# Editing a minibinder against a ChsH2 OB-fold protein

The target is a ChsH2 C-terminal OB-fold domain-containing protein from Nocardiaceae.

Target sequence: MHVHAAVPIVNYLKLDGDEAYLLATDCSSCGASYLGTRIACSRCSSRTFVERRLPQDGTVGSFSIVHRASAPVVTPFVSALVDLSDGTTVKANIIDCPPDADHVRLGMSTTLRIYEVGRDSEGTVAMAFGFAPNKTDTAPSATKESR

Starting minibinder: GELYHDMMVQARSPKRARRFIAYTVLDALANELGLPDGNPYKDDPNAPPDVERFRKLLSGLPGIDAVVVTVLYEDGTEETLRLTKDDFVFPDDQ

In silico complex, binder last:
Amino acid sequence: MHVHAAVPIVNYLKLDGDEAYLLATDCSSCGASYLGTRIACSRCSSRTFVERRLPQDGTVGSFSIVHRASAPVVTPFVSALVDLSDGTTVKANIIDCPPDADHVRLGMSTTLRIYEVGRDSEGTVAMAFGFAPNKTDTAPSATKESR
Amino acid sequence: GELYHDMMVQARSPKRARRFIAYTVLDALANELGLPDGNPYKDDPNAPPDVERFRKLLSGLPGIDAVVVTVLYEDGTEETLRLTKDDFVFPDDQ
Repeated sequence: MHVHAAVPIVNYLKLDGDEAYLLATDCSSCGASYLGTRIACSRCSSRTFVERRLPQDGTVGSFSIVHRASAPVVTPFVSALVDLSDGTTVKANIIDCPPDADHVRLGMSTTLRIYEVGRDSEGTVAMAFGFAPNKTDTAPSATKESR
Repeated sequence: GELYHDMMVQARSPKRARRFIAYTVLDALANELGLPDGNPYKDDPNAPPDVERFRKLLSGLPGIDAVVVTVLYEDGTEETLRLTKDDFVFPDDQ
């Protein structure tokens, strides 16, 4: 059944029909934020949370270009912390662009993207997320210095 | 001793550099050394500080009491950060 063929690799990536988003939860007592759901707040032990859909847009706040990793990870790749428009920071790779300093920069605007990372023997697809440069931003960053 | 991390970290501020190092550099080192507690933020990168988890991770780096990382900032300046267990202030603290 091809409808059952896609599952997210992490519990805070939500696939709901044509929509995909990251889920955060906020402790009602102390305001601590988490990706996904929790039984208890690690800061104050409260068991009461409010769910929040994270925004799709963010900017690159920090990153490194990773040249070495264990198989089967393809290198190089860009490991980043992305600052979302609501102030949440998410660890994610920067994807859909060459993984180099000509194409990734601090402050670069990005958007959440979902992609396949694997398949099992029954055809179930594992889905991951990353952040891709916005098309308008990649065009200016790909411009030669003469511009 | 000191561990010099050979990847340049690019960050907009020292606070962002420390968060990146805590979320990514230390996790990569723990995995390379086969330590049992991997990335402390793998399941919850926005969690409030878990000092005990960070202390356990750093204690699993034999003979290392500091990590040294070179950071490149947006204005082109470079800084060498020497970070101990006391310097890994979590995102909500300074």

All structures and outcomes here are computed rather than measured, so real binding may differ.

## Candidate 1: R16S

R16, in the binder's first helix, rests against target G61 and forms a salt bridge with target D83. After R16S, the predicted affinity is higher. The serine hydrogen-bonds to target S62 and the backbone of G61, so a short polar group probably fits this strand well enough to outweigh the lost salt bridge. This candidate becomes the parent, the best design so far and the base for further edits.

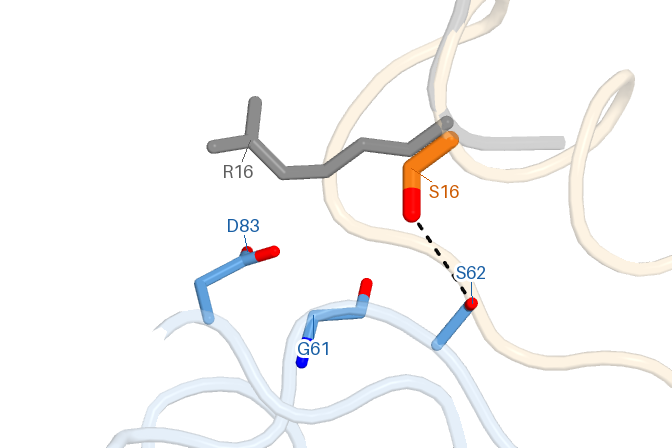
R16S beside target G61, S62 and D83, with the old side chain gray, the new one orange and target residues blue. Here and below, any dashes link polar atoms that lie close in one sampled model; the text follows the consensus of the predictions, so the two can differ.

## Candidate 2: M8Y, F20Q, K42I

Binder M8, on the first strand, has a backbone hydrogen bond to target S64. Helix residue F20 covers target S62 to S64 and S79 to L81, while loop residue K42 has no lasting contact. Together, M8Y, F20Q and K42I make for a far better predicted binder, and all are carried forward.

Y8 pairs its backbone with target I65 and packs against F63, I65 and A101. Q20 hydrogen-bonds to target S62 and S64 and to the backbone of F63, S79 and L81, plausibly satisfying polar groups that phenylalanine could only cover. I42 just grazes target T89. The binder also shifts, so that its D6 pairs with target H67 while its R12 releases target G61. No single edit can be given the credit.

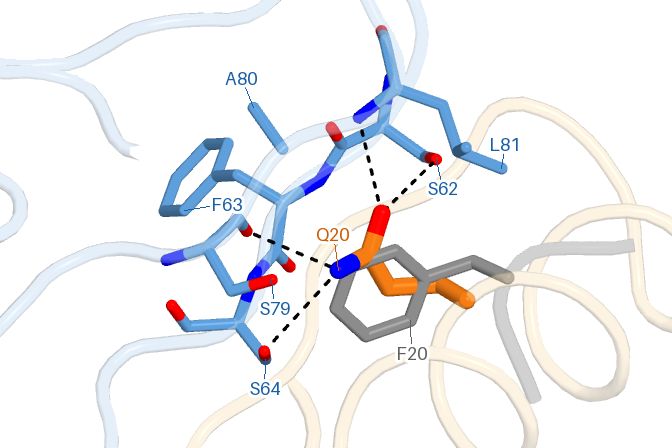
F20Q among target S62, F63, S64, S79, A80 and L81.

## Candidate 3: N31Y, E32Q

Further along the binder's helix, N31 brushes target V73 and E32 hydrogen-bonds to target S70. Modelled in the complex, the N31Y/E32Q variant seems about as good as the parent. Y31 lies against target P72 and V73, and Q32 bonds to the backbone of target A71. These contacts may merely replace the one lost at S70. Neither edit is kept.

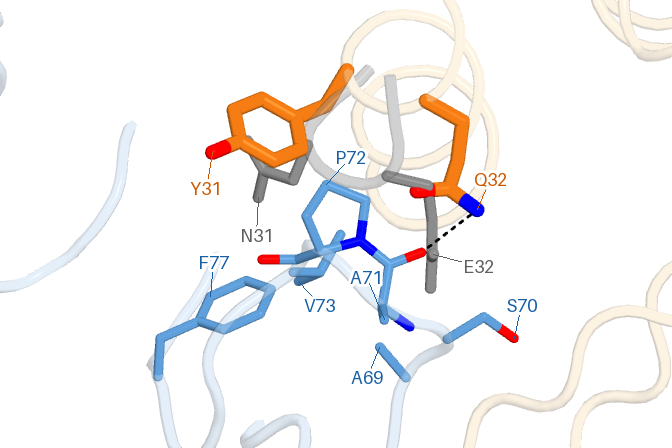
N31Y and E32Q near target S70, A71, P72 and V73.

## Candidate 4: Y8I, N39Q

Binder Y8 sits against target F63, I65 and A101, and loop residue N39 touches target Y12 and bonds to the backbone of L35. Computed against the parent, Y8I with N39Q is strongly negative for binding.

I8 keeps the backbone pairing but loses the side-chain packing, Q39 makes only glancing contact, and binder D6 unpairs from target H67. Isoleucine may lack the reach of the aromatic ring, though the loop edit could also be responsible. The parent stays.

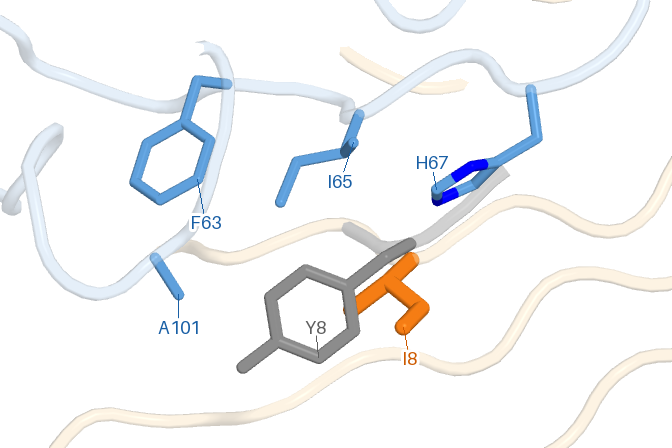
Y8I with target F63, I65, H67 and A101.

## Candidate 5: Q10A, Q20M

Binder Q10 pairs with the backbone of target F63 and touches L106, while binder Q20 holds the polar network around target S62. Incorporating Q10A and Q20M is expected to reduce affinity sharply, so both are dropped.

A10 retains the same partners, and M20 covers the patch without hydrogen bonds. The binder moves, and its D6 loses hold. The missing polar network is the likelier cause, although neither edit is tested alone.

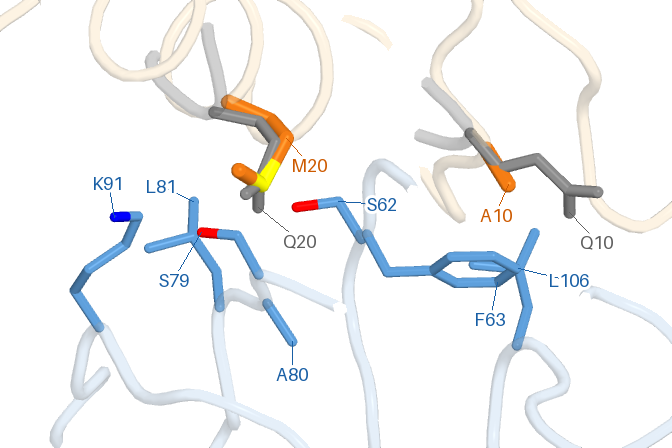
Q10A and Q20M near target S62, F63, S79, L81 and L106.

## Candidate 6: Q10W

On the binder's first strand, Q10 lies against target F63 and L106. After Q10W alone, the predicted affinity is much lower. Tryptophan keeps the backbone pairing and additionally reaches target S64, I65 and A101, but the pose changes and binder D6 and M7 lose contacts. The large ring probably crowds the patch that binder Y8 already uses, disturbing the strand. Q10 stays.

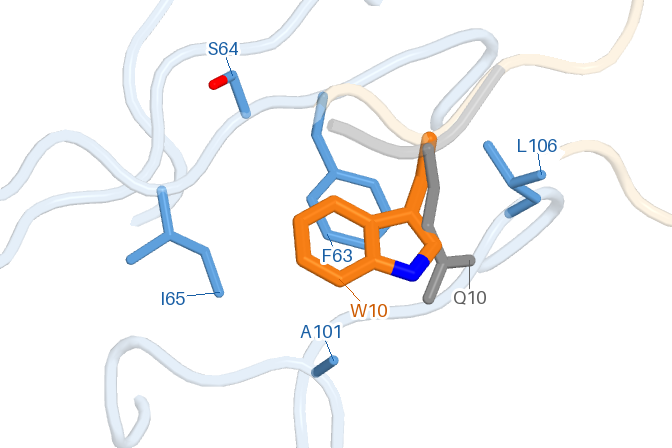
Q10W with target F63, S64, I65, A101 and L106.

## Candidate 7: R12M, Q20H

Binder loop residue R12 skims the target around G61 and L106, and Q20 bonds to both side chains and backbone in the target's sheet. R12M with Q20H makes for a worse predicted binder, and the parent stands.

M12 pairs with the backbone of target G61, while binder D6 lets go of target H67. H20 still bonds to target S62 and S64 but not to the backbone groups, which suggests that histidine only partly replaces glutamine. R12M may share the blame.

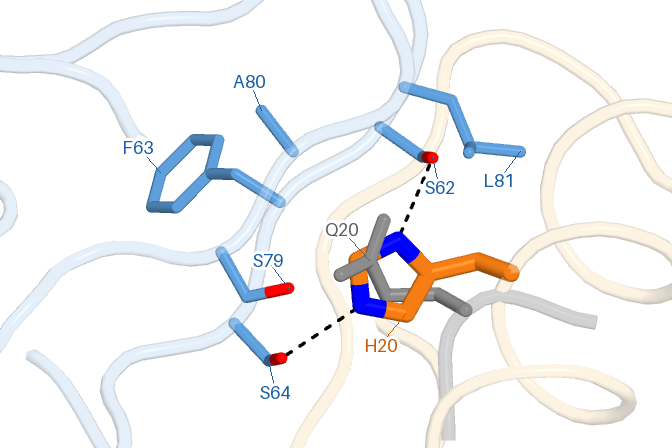
Q20H among target S62, F63, S64, S79, A80 and L81.

## Candidate 8: V9F, Q20V, D43S

In the parent, strand residue V9 contacts target S64, Q20 bridges the target strands carrying S62 and S79, and loop residue D43 grazes target R43. The modelled V9F/Q20V/D43S variant comes out a much weaker binder and is set aside.

F9 spreads over target S62 to S64, V20 reaches only target L81, and S43 has no stable partner. Valine is short and cannot hydrogen-bond through its side chain, a plausible cause, though the other edits may contribute.

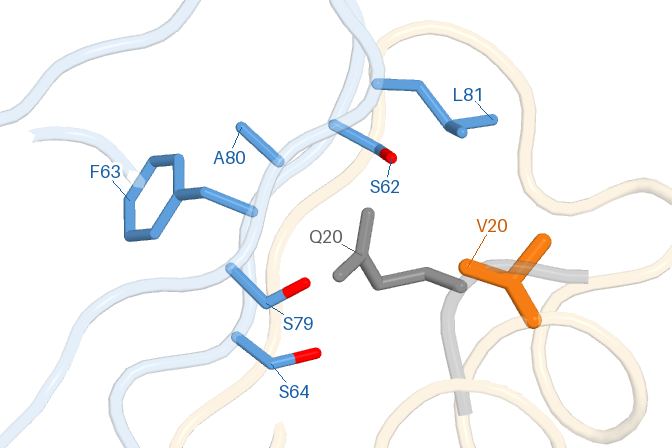
Q20V with target S62, F63, S64, S79, A80 and L81.

## Candidate 9: A11Y, Q20W

Binder A11, just past the first strand, lightly touches target G61, S62 and L106, and Q20 nestles against the target's sheet. The computed outcome of A11Y with Q20W is strongly negative for binding. The prediction cannot place this binder reliably, so there are no contacts to interpret. Crowding by the large rings is only a guess. The parent is unchanged.

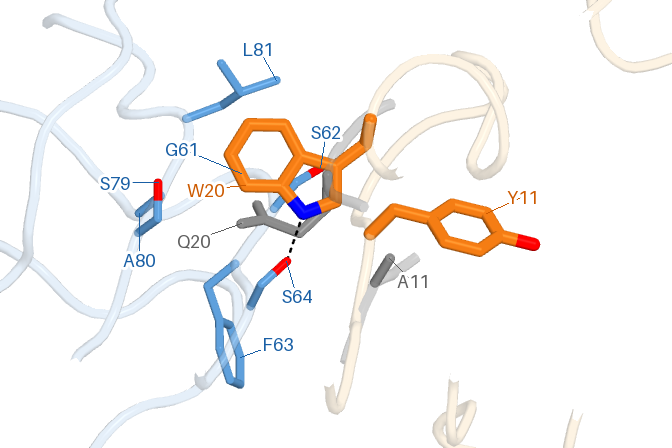
A11Y and Q20W with target G61, S62, F63, S64 and L81.

## Candidate 10: D6E

Binder strand residue D6 pairs with the backbone of target H67 and leans on R68. Incorporating D6E is predicted to leave affinity about the same. E6 adds backbone pairing and a salt bridge with target R68. The cost of desolvating the charges and ordering a longer side chain may cancel that gain. D6 stays.

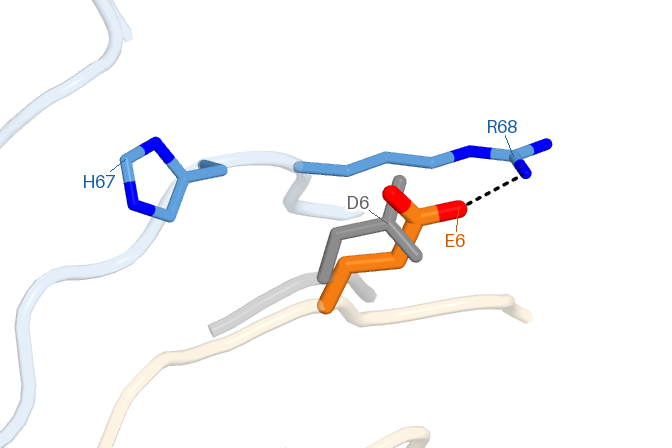
D6E beside target H67 and R68.

## Candidate 11: Y4N, Q20T, N39P

Binder Y4, early in the first strand, rests on target R68. Q20 makes its polar network, and N39 contacts target Y12 and L35. After Y4N, Q20T and N39P, the modelled affinity is far lower, and none is kept.

N4 and P39 lose steady contact, and T20 touches only target L81. The strand slips out of register, with binder Y8 pairing with target F63 instead of I65. Threonine is polar but seems too short to stand in for glutamine, although its effect cannot be separated from the others.

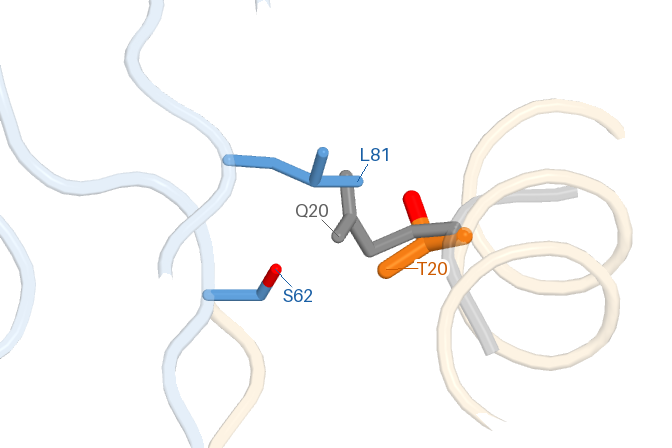
Q20T near target S62 and L81, with the old binder laid onto the new pose.

## Candidate 12: D6E, I42L

Binder D6 lies along target H67 and R68, and I42 has a faint contact with target T89. D6E with I42L makes for an essentially unchanged binder in the prediction. E6 again forms its salt bridge to target R68, and L42 brushes target K91. Since D6E alone is neutral, leucine appears to be tolerated at position 42. The parent stays.

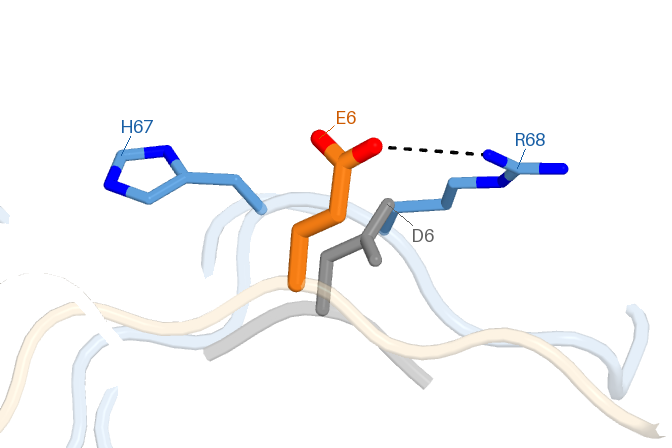
D6E with target H67 and R68.

## Candidate 13: S16N

Helix residue S16 of the parent sits just within reach of target G61 and S62. The S16N variant, modelled with the target, is a much weaker binder and is dropped.

N16 presses on target G61 and the binder shifts, with its R12 regaining target G61 as its D6 and M7 lose contacts. Serine outperforms both arginine and asparagine, which suggests that small size matters here even when direct contact is slight.

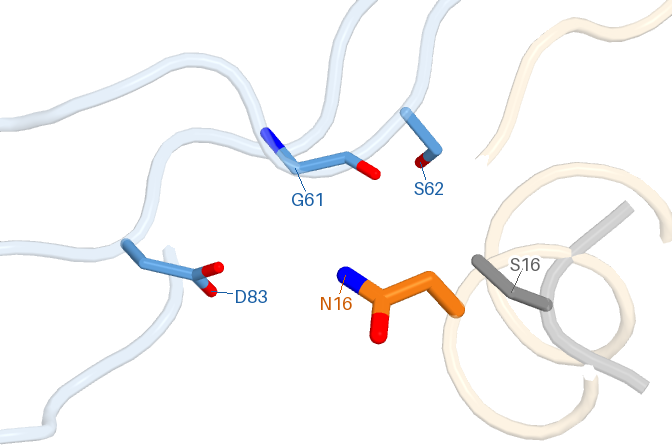
S16N near target G61, S62 and D83.

## Candidate 14: I42P

Binder loop residue I42 only grazes target T89. Computed against the parent, I42P is strongly negative for binding. P42 has no persistent contact, the pose moves, and binder D6 and M7 again lose contacts. Losing so light a touch at T89 does not explain the result. Proline may reshape the loop, since it restricts the backbone and lacks an amide hydrogen. I42 stays.

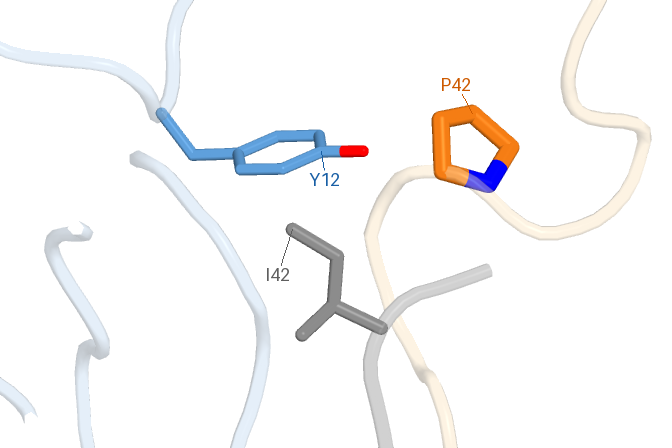
I42P and target Y12, with the old binder laid onto the new pose.

## Candidate 15: R19K, E32L, D44E

In the binder's helix, R19 lies against target L81 and E32 bonds to target S70, while loop residue D44 has no steady partner. Incorporating R19K, E32L and D44E is not expected to alter affinity appreciably.

K19 keeps the L81 contact, L32 touches S70 without a hydrogen bond, and E44 remains free. As with E32Q, the side-chain bond to target S70 looks dispensable. None of these edits is carried forward.

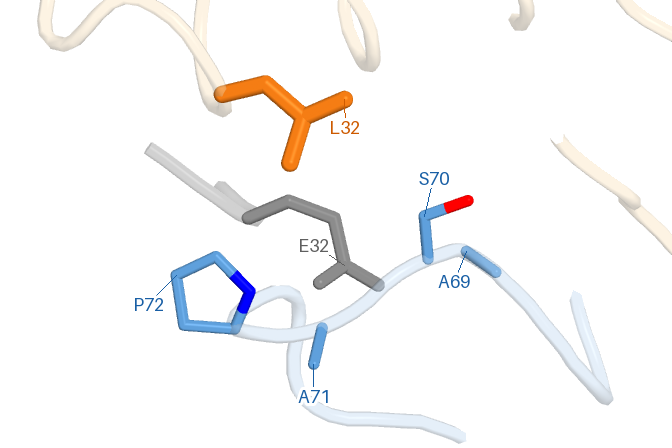
E32L beside target A69, S70, A71 and P72.

## Candidate 16: H5I, E32A

Binder strand residue H5 hardly reaches target R68, and E32 bonds to target S70. After H5I and E32A, the predicted affinity is higher, and both are kept.

I5 packs against target V66, and A32 against target P72 and V73. Binder L3 now meets target V73 and binder Y4 trades target R68 for backbone pairing with S70, although Q20 loses target S64. A strand-favoring isoleucine and a smaller helix residue may together let the binder's N-terminus settle along this target loop, but their separate contributions are unknown.

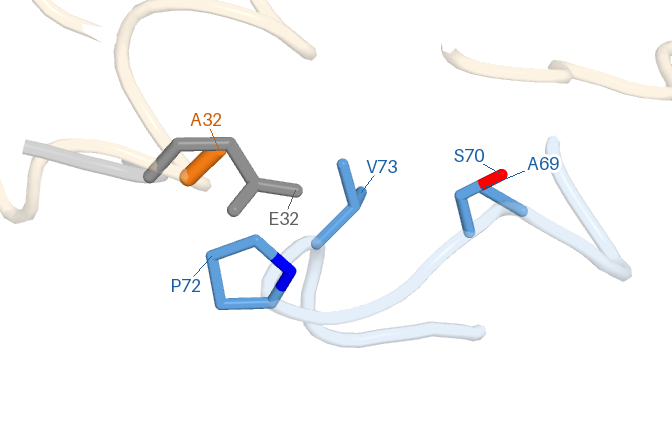
E32A beside target A69, S70, P72 and V73.

## What this target wants from a binder

Candidate 16 is the best design overall, with predicted binding far better than the start. It carries H5I, M8Y, R16S, F20Q, E32A and K42I.

Final sequence: GELYIDMYVQARSPKSARRQIAYTVLDALANALGLPDGNPYIDDPNAPPDVERFRKLLSGLPGIDAVVVTVLYEDGTEETLRLTKDDFVFPDDQ

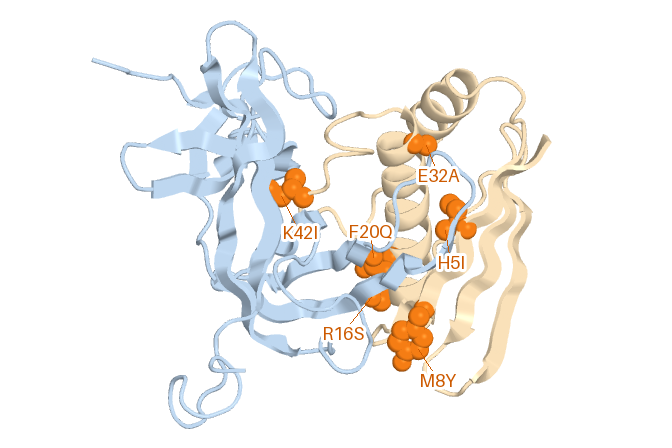
The final complex, with the target pale blue, the binder pale orange and side chains that differ from the start as orange spheres.

The predictions favor a binder strand that extends the target's sheet, with binder Y4, D6, Y8 and Q10 pairing backbone to backbone with target S70, H67/R68, I65 and F63, respectively. The favored side chains are hydrophobic at binder positions 5 and 7, over target V66, and aromatic at 8, against target F63, I65 and A101. Aspartate and glutamate serve about equally at 6.

On the binder's helix, the models favor a small serine at 16 and glutamine at 20, whose amide reaches target S62 and the sheet's backbone. Every candidate that replaces Q20 fares worse, though always with other edits present. Position 32 is tolerant, and the best design has alanine there against target P72 and V73.

In the final model, binder Y23, D27, D37 and Y41 gather around target K91, offering aromatic packing and negative charge. Binder I42 settles against target Y34, L35 and T88, and an aliphatic side chain appears to suit that position.

The predictions argue against tryptophan at binder position 10, larger residues at 16, proline at 42, and probably any loss of the ring at 8 or the amide at 20. Most of the weaker candidates lose the pairing between binder D6 and target H67, even when the edit lies far away, so keeping the whole strand seated appears to matter more than adding a local contact.